# Reading a Binder Interface, Swap by Swap: A Nuclear Transport Factor 2 Family Protein

The target is a nuclear transport factor 2 family protein from Kineosporia.

Target sequence: MDAFEQTVRRYLALLATGTTAEIIDCFAPGATVEDPAGGPVLTGPAELQKLYGSLESTQRATDLHWLRVGGPCAVFGFSVSAGAHEIDVVEVMTFDAEARITSMRAFWGPDDIMTHSSPTTAEPAPR

Starting minibinder, the first template: SEEIRERRLREARKLAAELKRMLKYEKLTRMQRRHAYKLIDLFENFAGDDSFALPLFAFRKVFGR

Co-folded model of the target and the binder:
């Protein structure tokens, strides 16, 4: 498996079941996060900890739909769900030579936030 | 669990009220305004289930708060 693909899959797994520290460890020092694209650009462990720490203690799942690696970049579509809510996202990442994330831009708007009436099962996502 | 549910409902109402104040008094971008309307709807219709973490996560990402 390509090293950048491995980082993307690990990041999505950690987004679902990992600690904030584990999520942040996917990023290179000085990495930037623009999520959603056109919004504030975050950098540094304090800002990333504030962002990802809001997910702690939340039962959540991620589902990777597609992935393309090109040069030092990956572009992928995924969803994140928790409770009755789901967000569909397209994301672009860049990587360093150690396959750590150096930048992330996420593309989603209000129409990509969905509310469902059916609860998500507690089992891992495989069907 | 009833205490957690009630806390979540109070927090959701506070966030909806904050978004309404932001719409009235702050300069928001078009995309921020669209997100605010969506999030107000989500927070006002929130039933206190185990998770409003995604709406809250979306709020923090969009508004930097």
């Amino acid at each position: 498996m390509d090293a950048f693909e491995q980082t993307v899959r690990r990041y999505l797994a950690l987004l679902a079941t990992g600690t904030t520290a584990e999520i942040i460890d996917c990023f290179a020092p000085g990495a930037t996060v623009e999520d959603p694209a056109g919004g504030p650009v975050l950098t540094g462990p304090a800002e990333l900890q504030k962002l990802y720490g809001s997910l702690e203690s939340t039962q959540r799942a991620t589902d990777l739909h597609w992935l393309r690696v090109g040069g030092p970049c990956a572009v992928f579509g995924f969803s994140v769900s928790a409770g009755a809510h789901e967000i569909d996202v397209v994301e672009v990442m860049t990587f360093d030579a150690e396959a750590r994330i150096t930048s992330m831009r996420a593309f989603w708007g209000p129409d990509d936030i969905m509310t469902h009436s059916s609860p998500t099962t507690a089992e891992p996502a495989p069907r | 669990s009833e205490e957690i549910r009630e806390r979540r409902l109070r927090e959701a109402r506070k966030l909806a009220a904050e978004l309404k104040r932001m719409l009235k008094y702050e300069k928001l971008t078009r995309m921020q305004r669209r997100h605010a309307y969506k999030l107000i709807d989500l927070f006002e219709n929130f039933a206190g289930d185990d998770s409003f973490a995604l709406p809250l996560f979306a709020f923090r990402k969009v508004f930097g708060r």

The structures and binding outcomes in this document all come from computational prediction, not from laboratory measurement.

## Binder position 53 and the target's Asp111 corner

Problem: What happens to affinity for the target when A53N is introduced into the binder?

Solution: Affinity is predicted to fall, so the template keeps Ala53. This residue sits on the binder's helix 3, against the target's Thr58. Asn53 still meets Thr58, and the binder's Ser51 even gains a hydrogen bond to the target's His85. The contacts therefore don't account for the loss; perhaps a larger, polar side chain is simply less welcome here than a small methyl group.

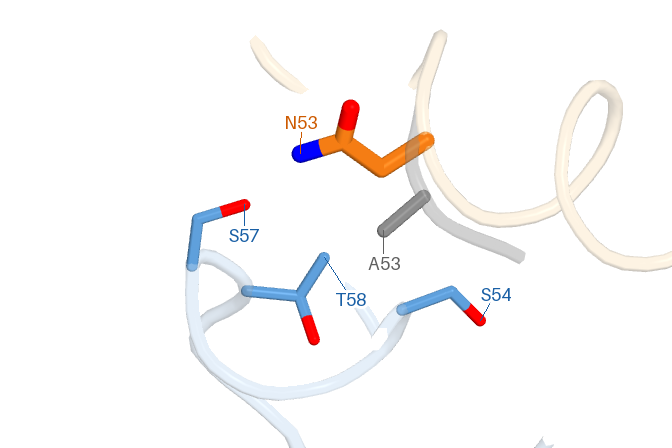
A53N in close-up, with the old side chain in gray, the new one in orange, and the target's Ser54, Ser57 and Thr58 in blue. Each close-up shows one of several predicted models, with close polar atoms joined by dashes; the text goes by what most predictions agree on, which may be fewer bonds.

Problem: If the binder carried R34V and F57L together, would its binding to the target get stronger?

Solution: No, binding is predicted to stay about the same, and neither swap is kept. Arg34, on helix 2, rests on the target's Pro110 and forms a salt bridge with Asp111; Val34 keeps only Pro110. Phe57, on helix 3, touches the target's Leu51, Tyr52 and Leu55, while Leu57 keeps only Leu55. Binder Arg60 also leaves the target's Ser54. So much lost contact at so little cost suggests that these contacts contribute modestly, or that something unseen offsets them.

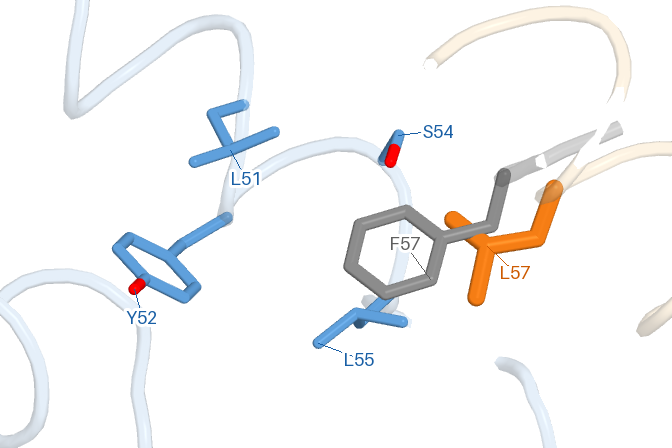
F57L beside the target's Leu51, Tyr52, Ser54 and Leu55.

Problem: Do D49Y and A53G, made together, render the binder–target association less stable?

Solution: Yes, the association is predicted to become much less stable, and the template stands. Position 49, in the loop before helix 3, has no lasting contact with the target as either Asp or Tyr. At position 53, Gly hardly reaches Thr58. Glycine also tends to loosen a helix, which may contribute, but the pair was tried together and the blame can't be divided.

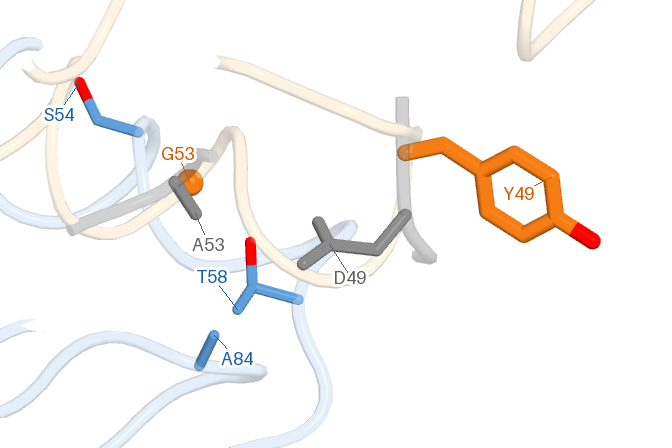
A53G and D49Y, drawn with the target's Ser54, Thr58 and Ala84.

Problem: Are K38H and A53D expected, as a pair, to be affinity-enhancing or affinity-reducing?

Solution: They are expected to be strongly reducing, and the template is unchanged. Lys38, on helix 2, lies against the target's Pro110 and Ile113, and its side chain hydrogen-bonds to the backbone of Ile113. Ala53 keeps its place by Thr58. For the mutant, the model can't settle on a reliable placement, so there are no new contacts to read. One plausible factor is that Asp puts a charge where a small, nonpolar residue had been.

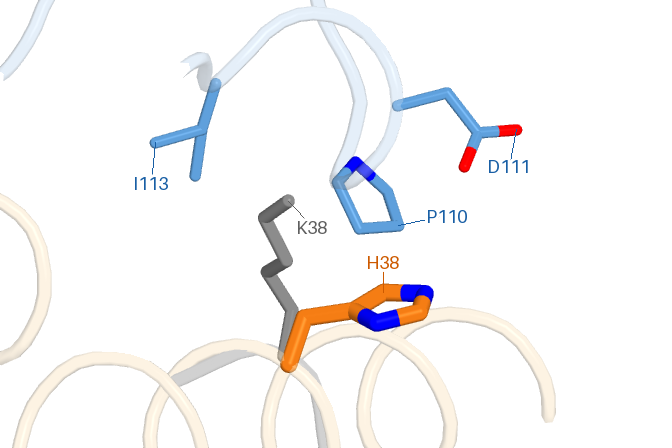
K38H laid onto the earlier design's pose, near the target's Pro110, Asp111 and Ile113.

## From the target's Ile113 to its His85

Problem: In a hypothetical where the template acquires L42Y and R60K, which direction would binding move?

Solution: Downward, most likely, according to the prediction, so both swaps are dropped. Leu42, on helix 2, only grazes the target's His85, Ile113 and Thr115. Tyr42 makes firmer contact with His85, including a hydrogen bond. Meanwhile Lys38 gives up Ile113 and pairs with Asp111 instead, Met31 reaches the target's Gly38, and Lys60 no longer holds Ser54. The bulkier Tyr may gain His85 at the expense of the Ile113 contacts.

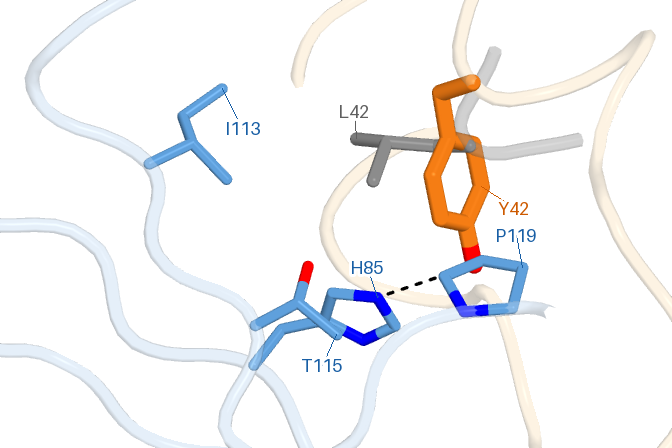
L42Y, shown with the target's His85, Ile113, Thr115 and Pro119.

Problem: What happens to affinity for the target when R34G and L42H are introduced into the binder?

Solution: Affinity is predicted to fall steeply, and the template carries on as it was. Gly34 loses the salt bridge with the target's Asp111 and scarcely meets Pro110. His42 settles on Ile113, but Lys38 lets go of that same residue, while Met31 picks up Gly38. Since R34V also lost the salt bridge, in a pair that came out level, that loss alone seems an unlikely cause. A polar His beside greasy Ile113 may matter too.

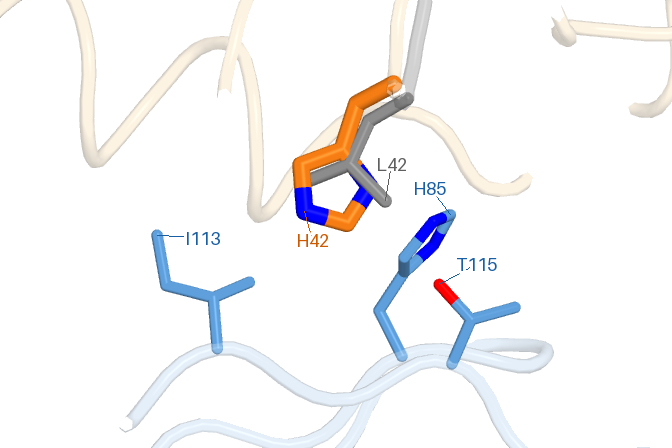
L42H beside the target's His85, Ile113 and Thr115.

Problem: If the binder carried P55Q, would its binding to the target get stronger?

Solution: No, it is predicted to weaken greatly, so Pro55 stays. Pro55 sits on helix 3 against the target's His85. Gln55 keeps that contact and adds a hydrogen bond to it, and the binder's Leu42 and Ser51 move onto His85 as well. Only Arg60's contact with Ser54 disappears. On contacts alone this mutant looks improved, so they don't explain the result; the cost of burying a polar side chain is one possibility.

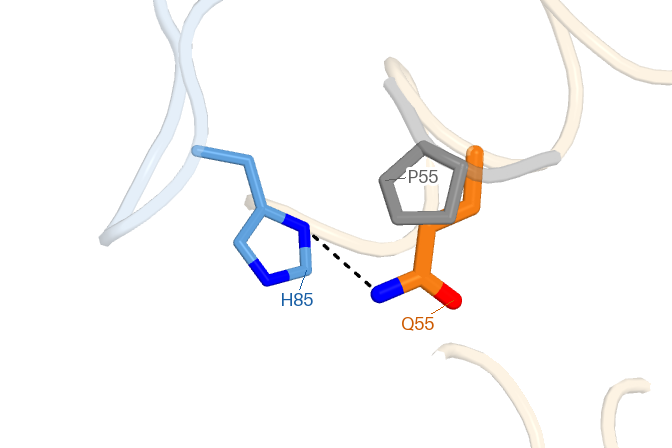
P55Q and the target's His85.

Problem: Do A53F and K61P, made together, render the binder–target association less stable?

Solution: Yes, the association is predicted to become far less stable, and neither swap is kept. In the template, Ala53 touches Thr58, while Lys61, further along helix 3, lies against the target's Asp35, Leu51 and Trp108 and forms a salt bridge with Asp35. The mutant has no dependable predicted placement. Proline commonly disrupts a helix and can't replace lysine's charge, which probably hurts, although Phe53 may share the blame.

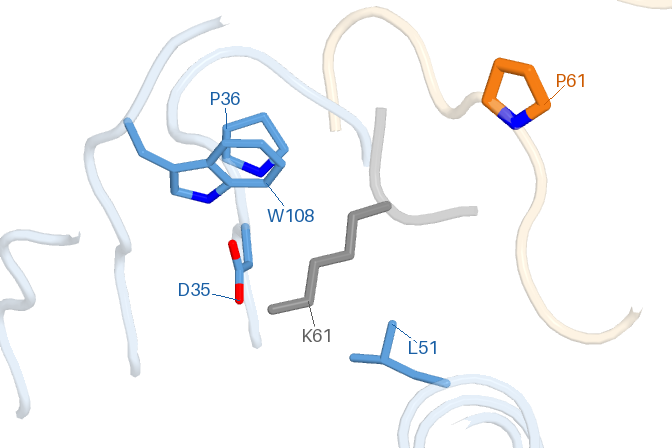
K61P laid onto the earlier design's pose, with the target's Asp35, Pro36, Leu51 and Trp108.

Problem: Is P55L expected to be affinity-enhancing or affinity-reducing?

Solution: It is expected to be enhancing, by a plain margin, and Leu55 joins the template for the trials that follow. Leu55 touches His85 just as Pro55 did. Around it, the binder's Leu42 now rests on Ile113, Ser51 meets the target's Gly83, and Asp49 hydrogen-bonds to the backbone of Ala84. Lys38 loses its backbone bond at Ile113, and Arg60 leaves Ser54. Leucine is nonpolar, unlike the Gln tried here before, and that may be why it suits this spot.

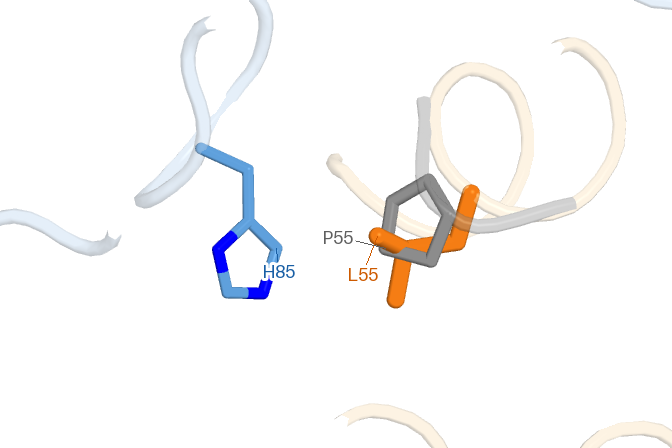
P55L and the target's His85.

## The target's Trp108 face and Leu51 groove

Problem: In a hypothetical where the template acquires H35F and F57W, which direction would binding move?

Solution: Upward, most likely, by a plain predicted margin; both swaps enter the template. His35, on helix 2, touches the target's Trp108, Gly109 and Pro110. Phe35 keeps all three and adds Pro36 and Ile113. Trp57 gives up packing on Leu51 for a side-chain hydrogen bond to its backbone, keeps Tyr52 and Leu55, and reaches Leu15. Contacts from the binder's Leu56 to Ser54 and Val62 to Trp108 are lost. Larger nonpolar surface probably helps, but the pair doesn't show which swap matters more.

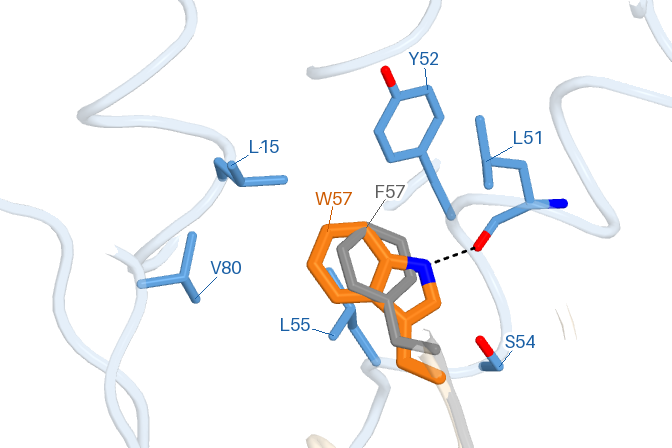
F57W among the target's Leu15, Leu51, Tyr52, Ser54, Leu55 and Val80.

## Binder position 54 and the target's Val80 to Ile87 pocket

Problem: What happens to affinity for the target when L39V and L54W are introduced into the binder?

Solution: Affinity is predicted to fall sharply, and the template is retained. Leu39, on helix 2, only brushes Ile113. Leu54, on helix 3, is far busier, touching the target's Val80, Ser81, Ala82, His85, Glu86 and Ile87. The mutant's placement is too uncertain to interpret. Trp may be too large for a site that leucine fills, though L39V came along with it.

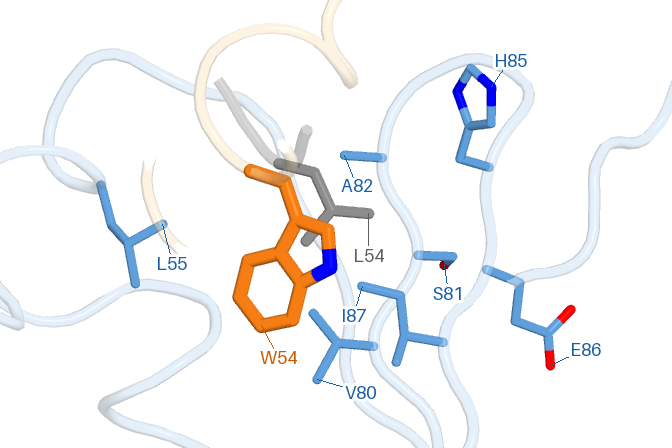
L54W with the target's Leu55, Val80, Ser81, Ala82, His85, Glu86 and Ile87.

Problem: If the binder carried K38D and L54Q, would its binding to the target get stronger?

Solution: No, it is predicted to weaken severely, so the template keeps Lys38 and Leu54. Asp38 still touches Pro110 but loses Ile113, and its negative charge now lies near the target's Asp111, where like charges should repel. Gln54 hydrogen-bonds to the backbone of Val80 yet holds on to only Val80 and Ile87 in the pocket. Either change could be costly, and the trial doesn't separate them.

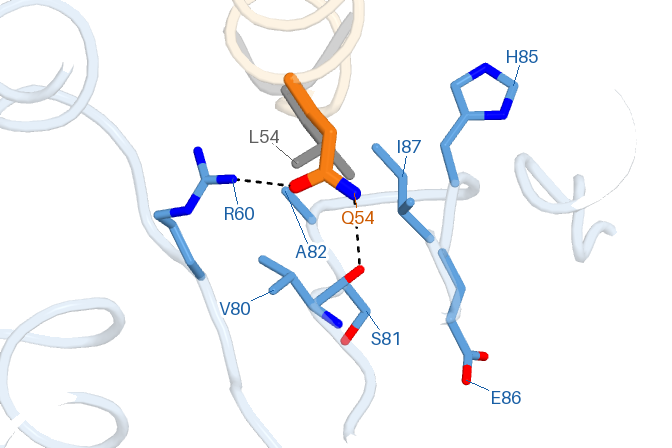
L54Q with the target's Arg60, Val80, Ser81, Ala82, His85, Glu86 and Ile87.

Problem: Do L54D and A58P, made together, render the binder–target association less stable?

Solution: Yes, the association is predicted to be much less stable, and the template remains as it was. Leu54 fills the pocket, and Ala58, one turn further along helix 3, touches Trp108. With both replaced, the model offers no trustworthy arrangement. A charged residue in a largely nonpolar pocket and a proline within a helix are both reasonable suspects.

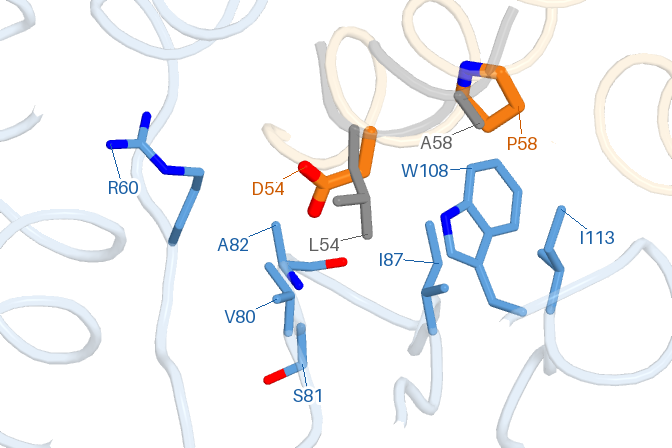
L54D and A58P, drawn with the target's Arg60, Val80, Ser81, Ala82, Ile87, Trp108 and Ile113.

Problem: Is L54Y expected to be affinity-enhancing or affinity-reducing?

Solution: It is expected to be strongly reducing, and Leu54 is kept. This swap stands alone, so the effect belongs to position 54. Tyr54 hydrogen-bonds to the backbone of Val80 and still touches Val80, Ala82, His85 and Ile87, but loses Ser81 and Glu86. Elsewhere, Asp49 drops its bond to Ala84, and Met31 shifts from Pro36 and Gly38 to Pro110. The likeliest reading is that Tyr is too big or too polar for leucine's place.

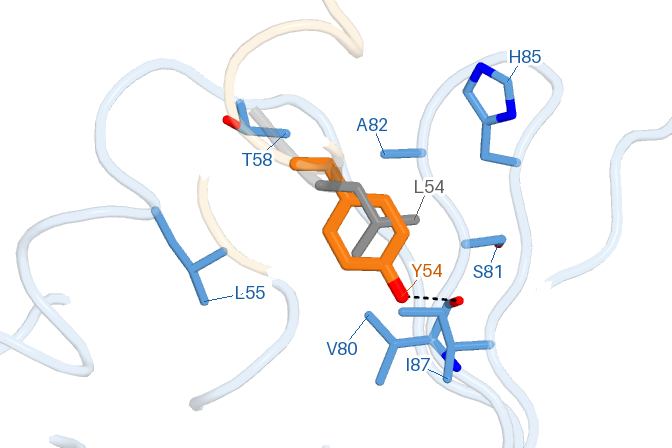
L54Y with the target's Leu55, Thr58, Val80, Ser81, Ala82, His85 and Ile87.

## Along the binder's helix 3

Problem: In a hypothetical where the template acquires R60K, which direction would binding move?

Solution: Probably nowhere; it is predicted to stay flat, and Arg60 remains. Arg60 touches the target's Ser54, and Lys60 only skims it. The positive charge is preserved and the contact was small to begin with, which may be why little changes.

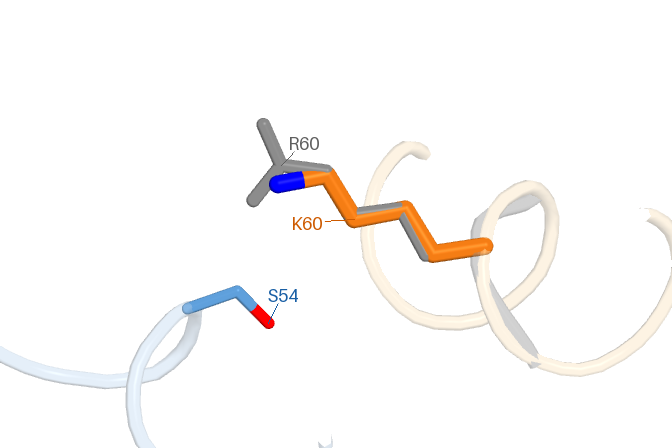
R60K and the target's Ser54.

Problem: What happens to affinity for the target when A53M and V62K are introduced into the binder?

Solution: Affinity is predicted to fall heavily, so neither swap is carried forward. Met53 loses Thr58 and merely grazes Ser54. Lys62, near the end of helix 3, keeps Val62's contact with Pro36 and adds Trp108, including a hydrogen bond to its backbone. With Lys62 gaining contacts, the longer Met53 is a natural suspect, but the pairing leaves that unproven.

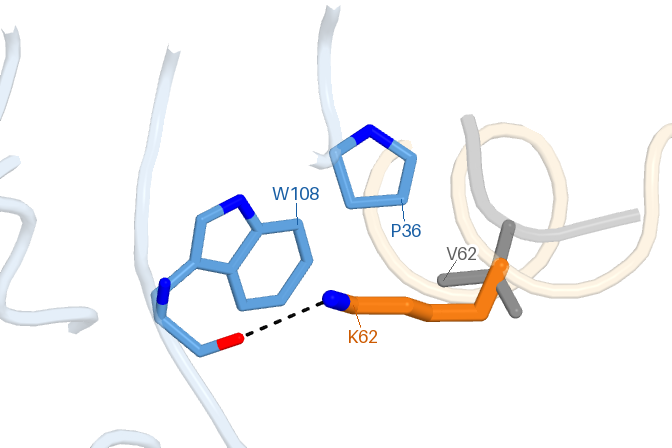
V62K beside the target's Pro36 and Trp108.

Problem: If the binder carried F35L and L55V, would its binding to the target get stronger?

Solution: No, it is predicted to weaken greatly, and the template holds on to Phe35 and Leu55. Leu35 keeps Trp108, Gly109 and Pro110 but loses Pro36 and Ile113. Val55 still touches His85. Lys38 recovers its bond to the backbone of Ile113, and Val62 regains Trp108, without rescuing the mutant. Both swaps trim nonpolar surface, a likely cost that can't be assigned to one of them.

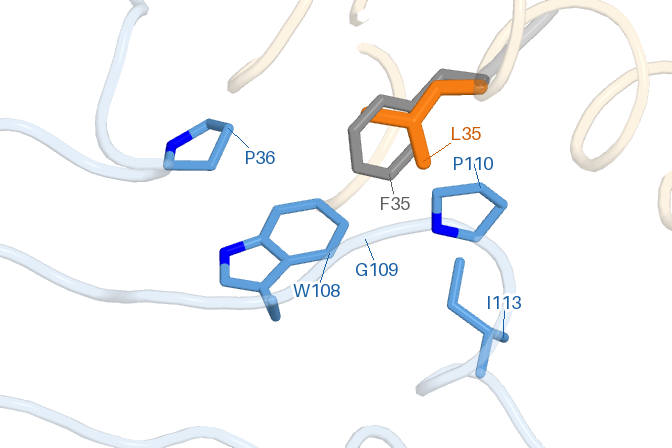
F35L with the target's Pro36, Trp108, Gly109, Pro110 and Ile113.

Problem: Does K61R make the binder–target association less stable?

Solution: Yes, the association is predicted to become less stable, and Lys61 stays. Arg61 keeps every contact Lys61 had: Asp35, with its salt bridge, Leu51 and Trp108. Val62 even gains Trp108. The contacts therefore leave the drop unexplained; the bulkier arginine may simply fit less comfortably.

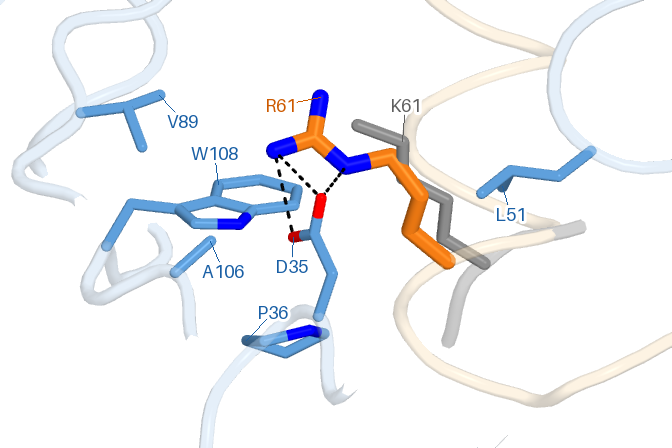
K61R among the target's Asp35, Pro36, Leu51, Val89, Ala106 and Trp108.

Problem: Are D49K and L54K expected, as a pair, to be affinity-enhancing or affinity-reducing?

Solution: They are expected to be strongly reducing, and the template is unchanged. Asp49 hydrogen-bonds to the backbone of Ala84, and Leu54 fills its pocket. The mutant's placement can't be read with confidence. A charged Lys54 in a mostly nonpolar site is a probable problem, with the part played by Lys49 unknown.

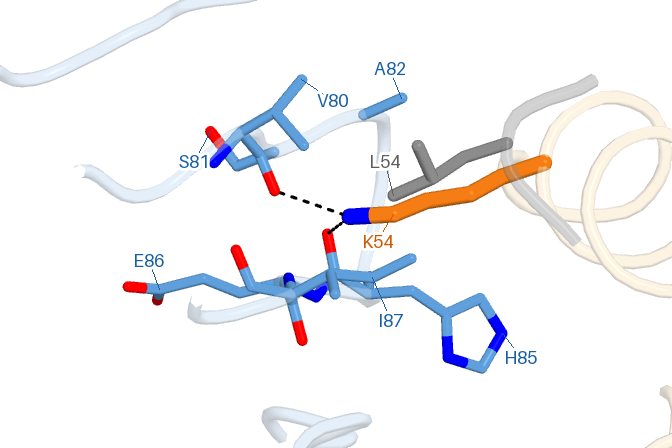
L54K with the target's Val80, Ser81, Ala82, His85, Glu86 and Ile87.

## The finished interface

The overall best design is the template carrying P55L, H35F and F57W. It is predicted to bind far more strongly than the starting binder.

Final binder sequence: SEEIRERRLREARKLAAELKRMLKYEKLTRMQRRFAYKLIDLFENFAGDDSFALLLWAFRKVFGR

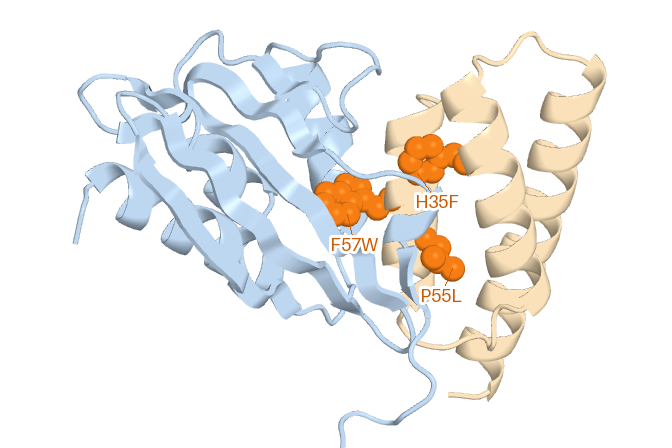
The whole final complex, with the target in pale blue, the binder in pale orange, and the side chains that differ from the start as orange spheres.

## What this target wants from a binder

The predictions favor leucine at binder position 54, in the target's Val80 to Ile87 pocket. Tyr alone costs a great deal there, and Trp, Gln, Asp and Lys all appear in mutants that fare badly. New hydrogen bonds don't make up for the loss of leucine.

Beside the target's His85, position 55 favors leucine over proline, and Gln is strongly disfavored. Val also appears in a poor pair, though its own share is unknown. Large aromatic residues at 35 and 57 are favored as a pair, spanning the target's Trp108 face and Leu51 groove. Leu35 occurs in a failing pair, while Leu for Phe at 57 was part of a neutral one, so position 57 may be the more forgiving.

Position 53 favors small alanine: Asn alone is worse, and Gly, Asp, Phe and Met occur only in pairs that do much worse. Position 61 favors lysine, facing the target's Asp35, and even Arg loses ground. A positive charge at 38 makes sense near the target's Asp111, though its replacements were never tested alone. Arg or Lys serves equally well at 60.

What to avoid, then, is polar or charged groups in the position 54 pocket, bulk at 53, and probably proline within helix 3 at 58 or 61. Above all, a new hydrogen bond is no guarantee of a better predicted binder.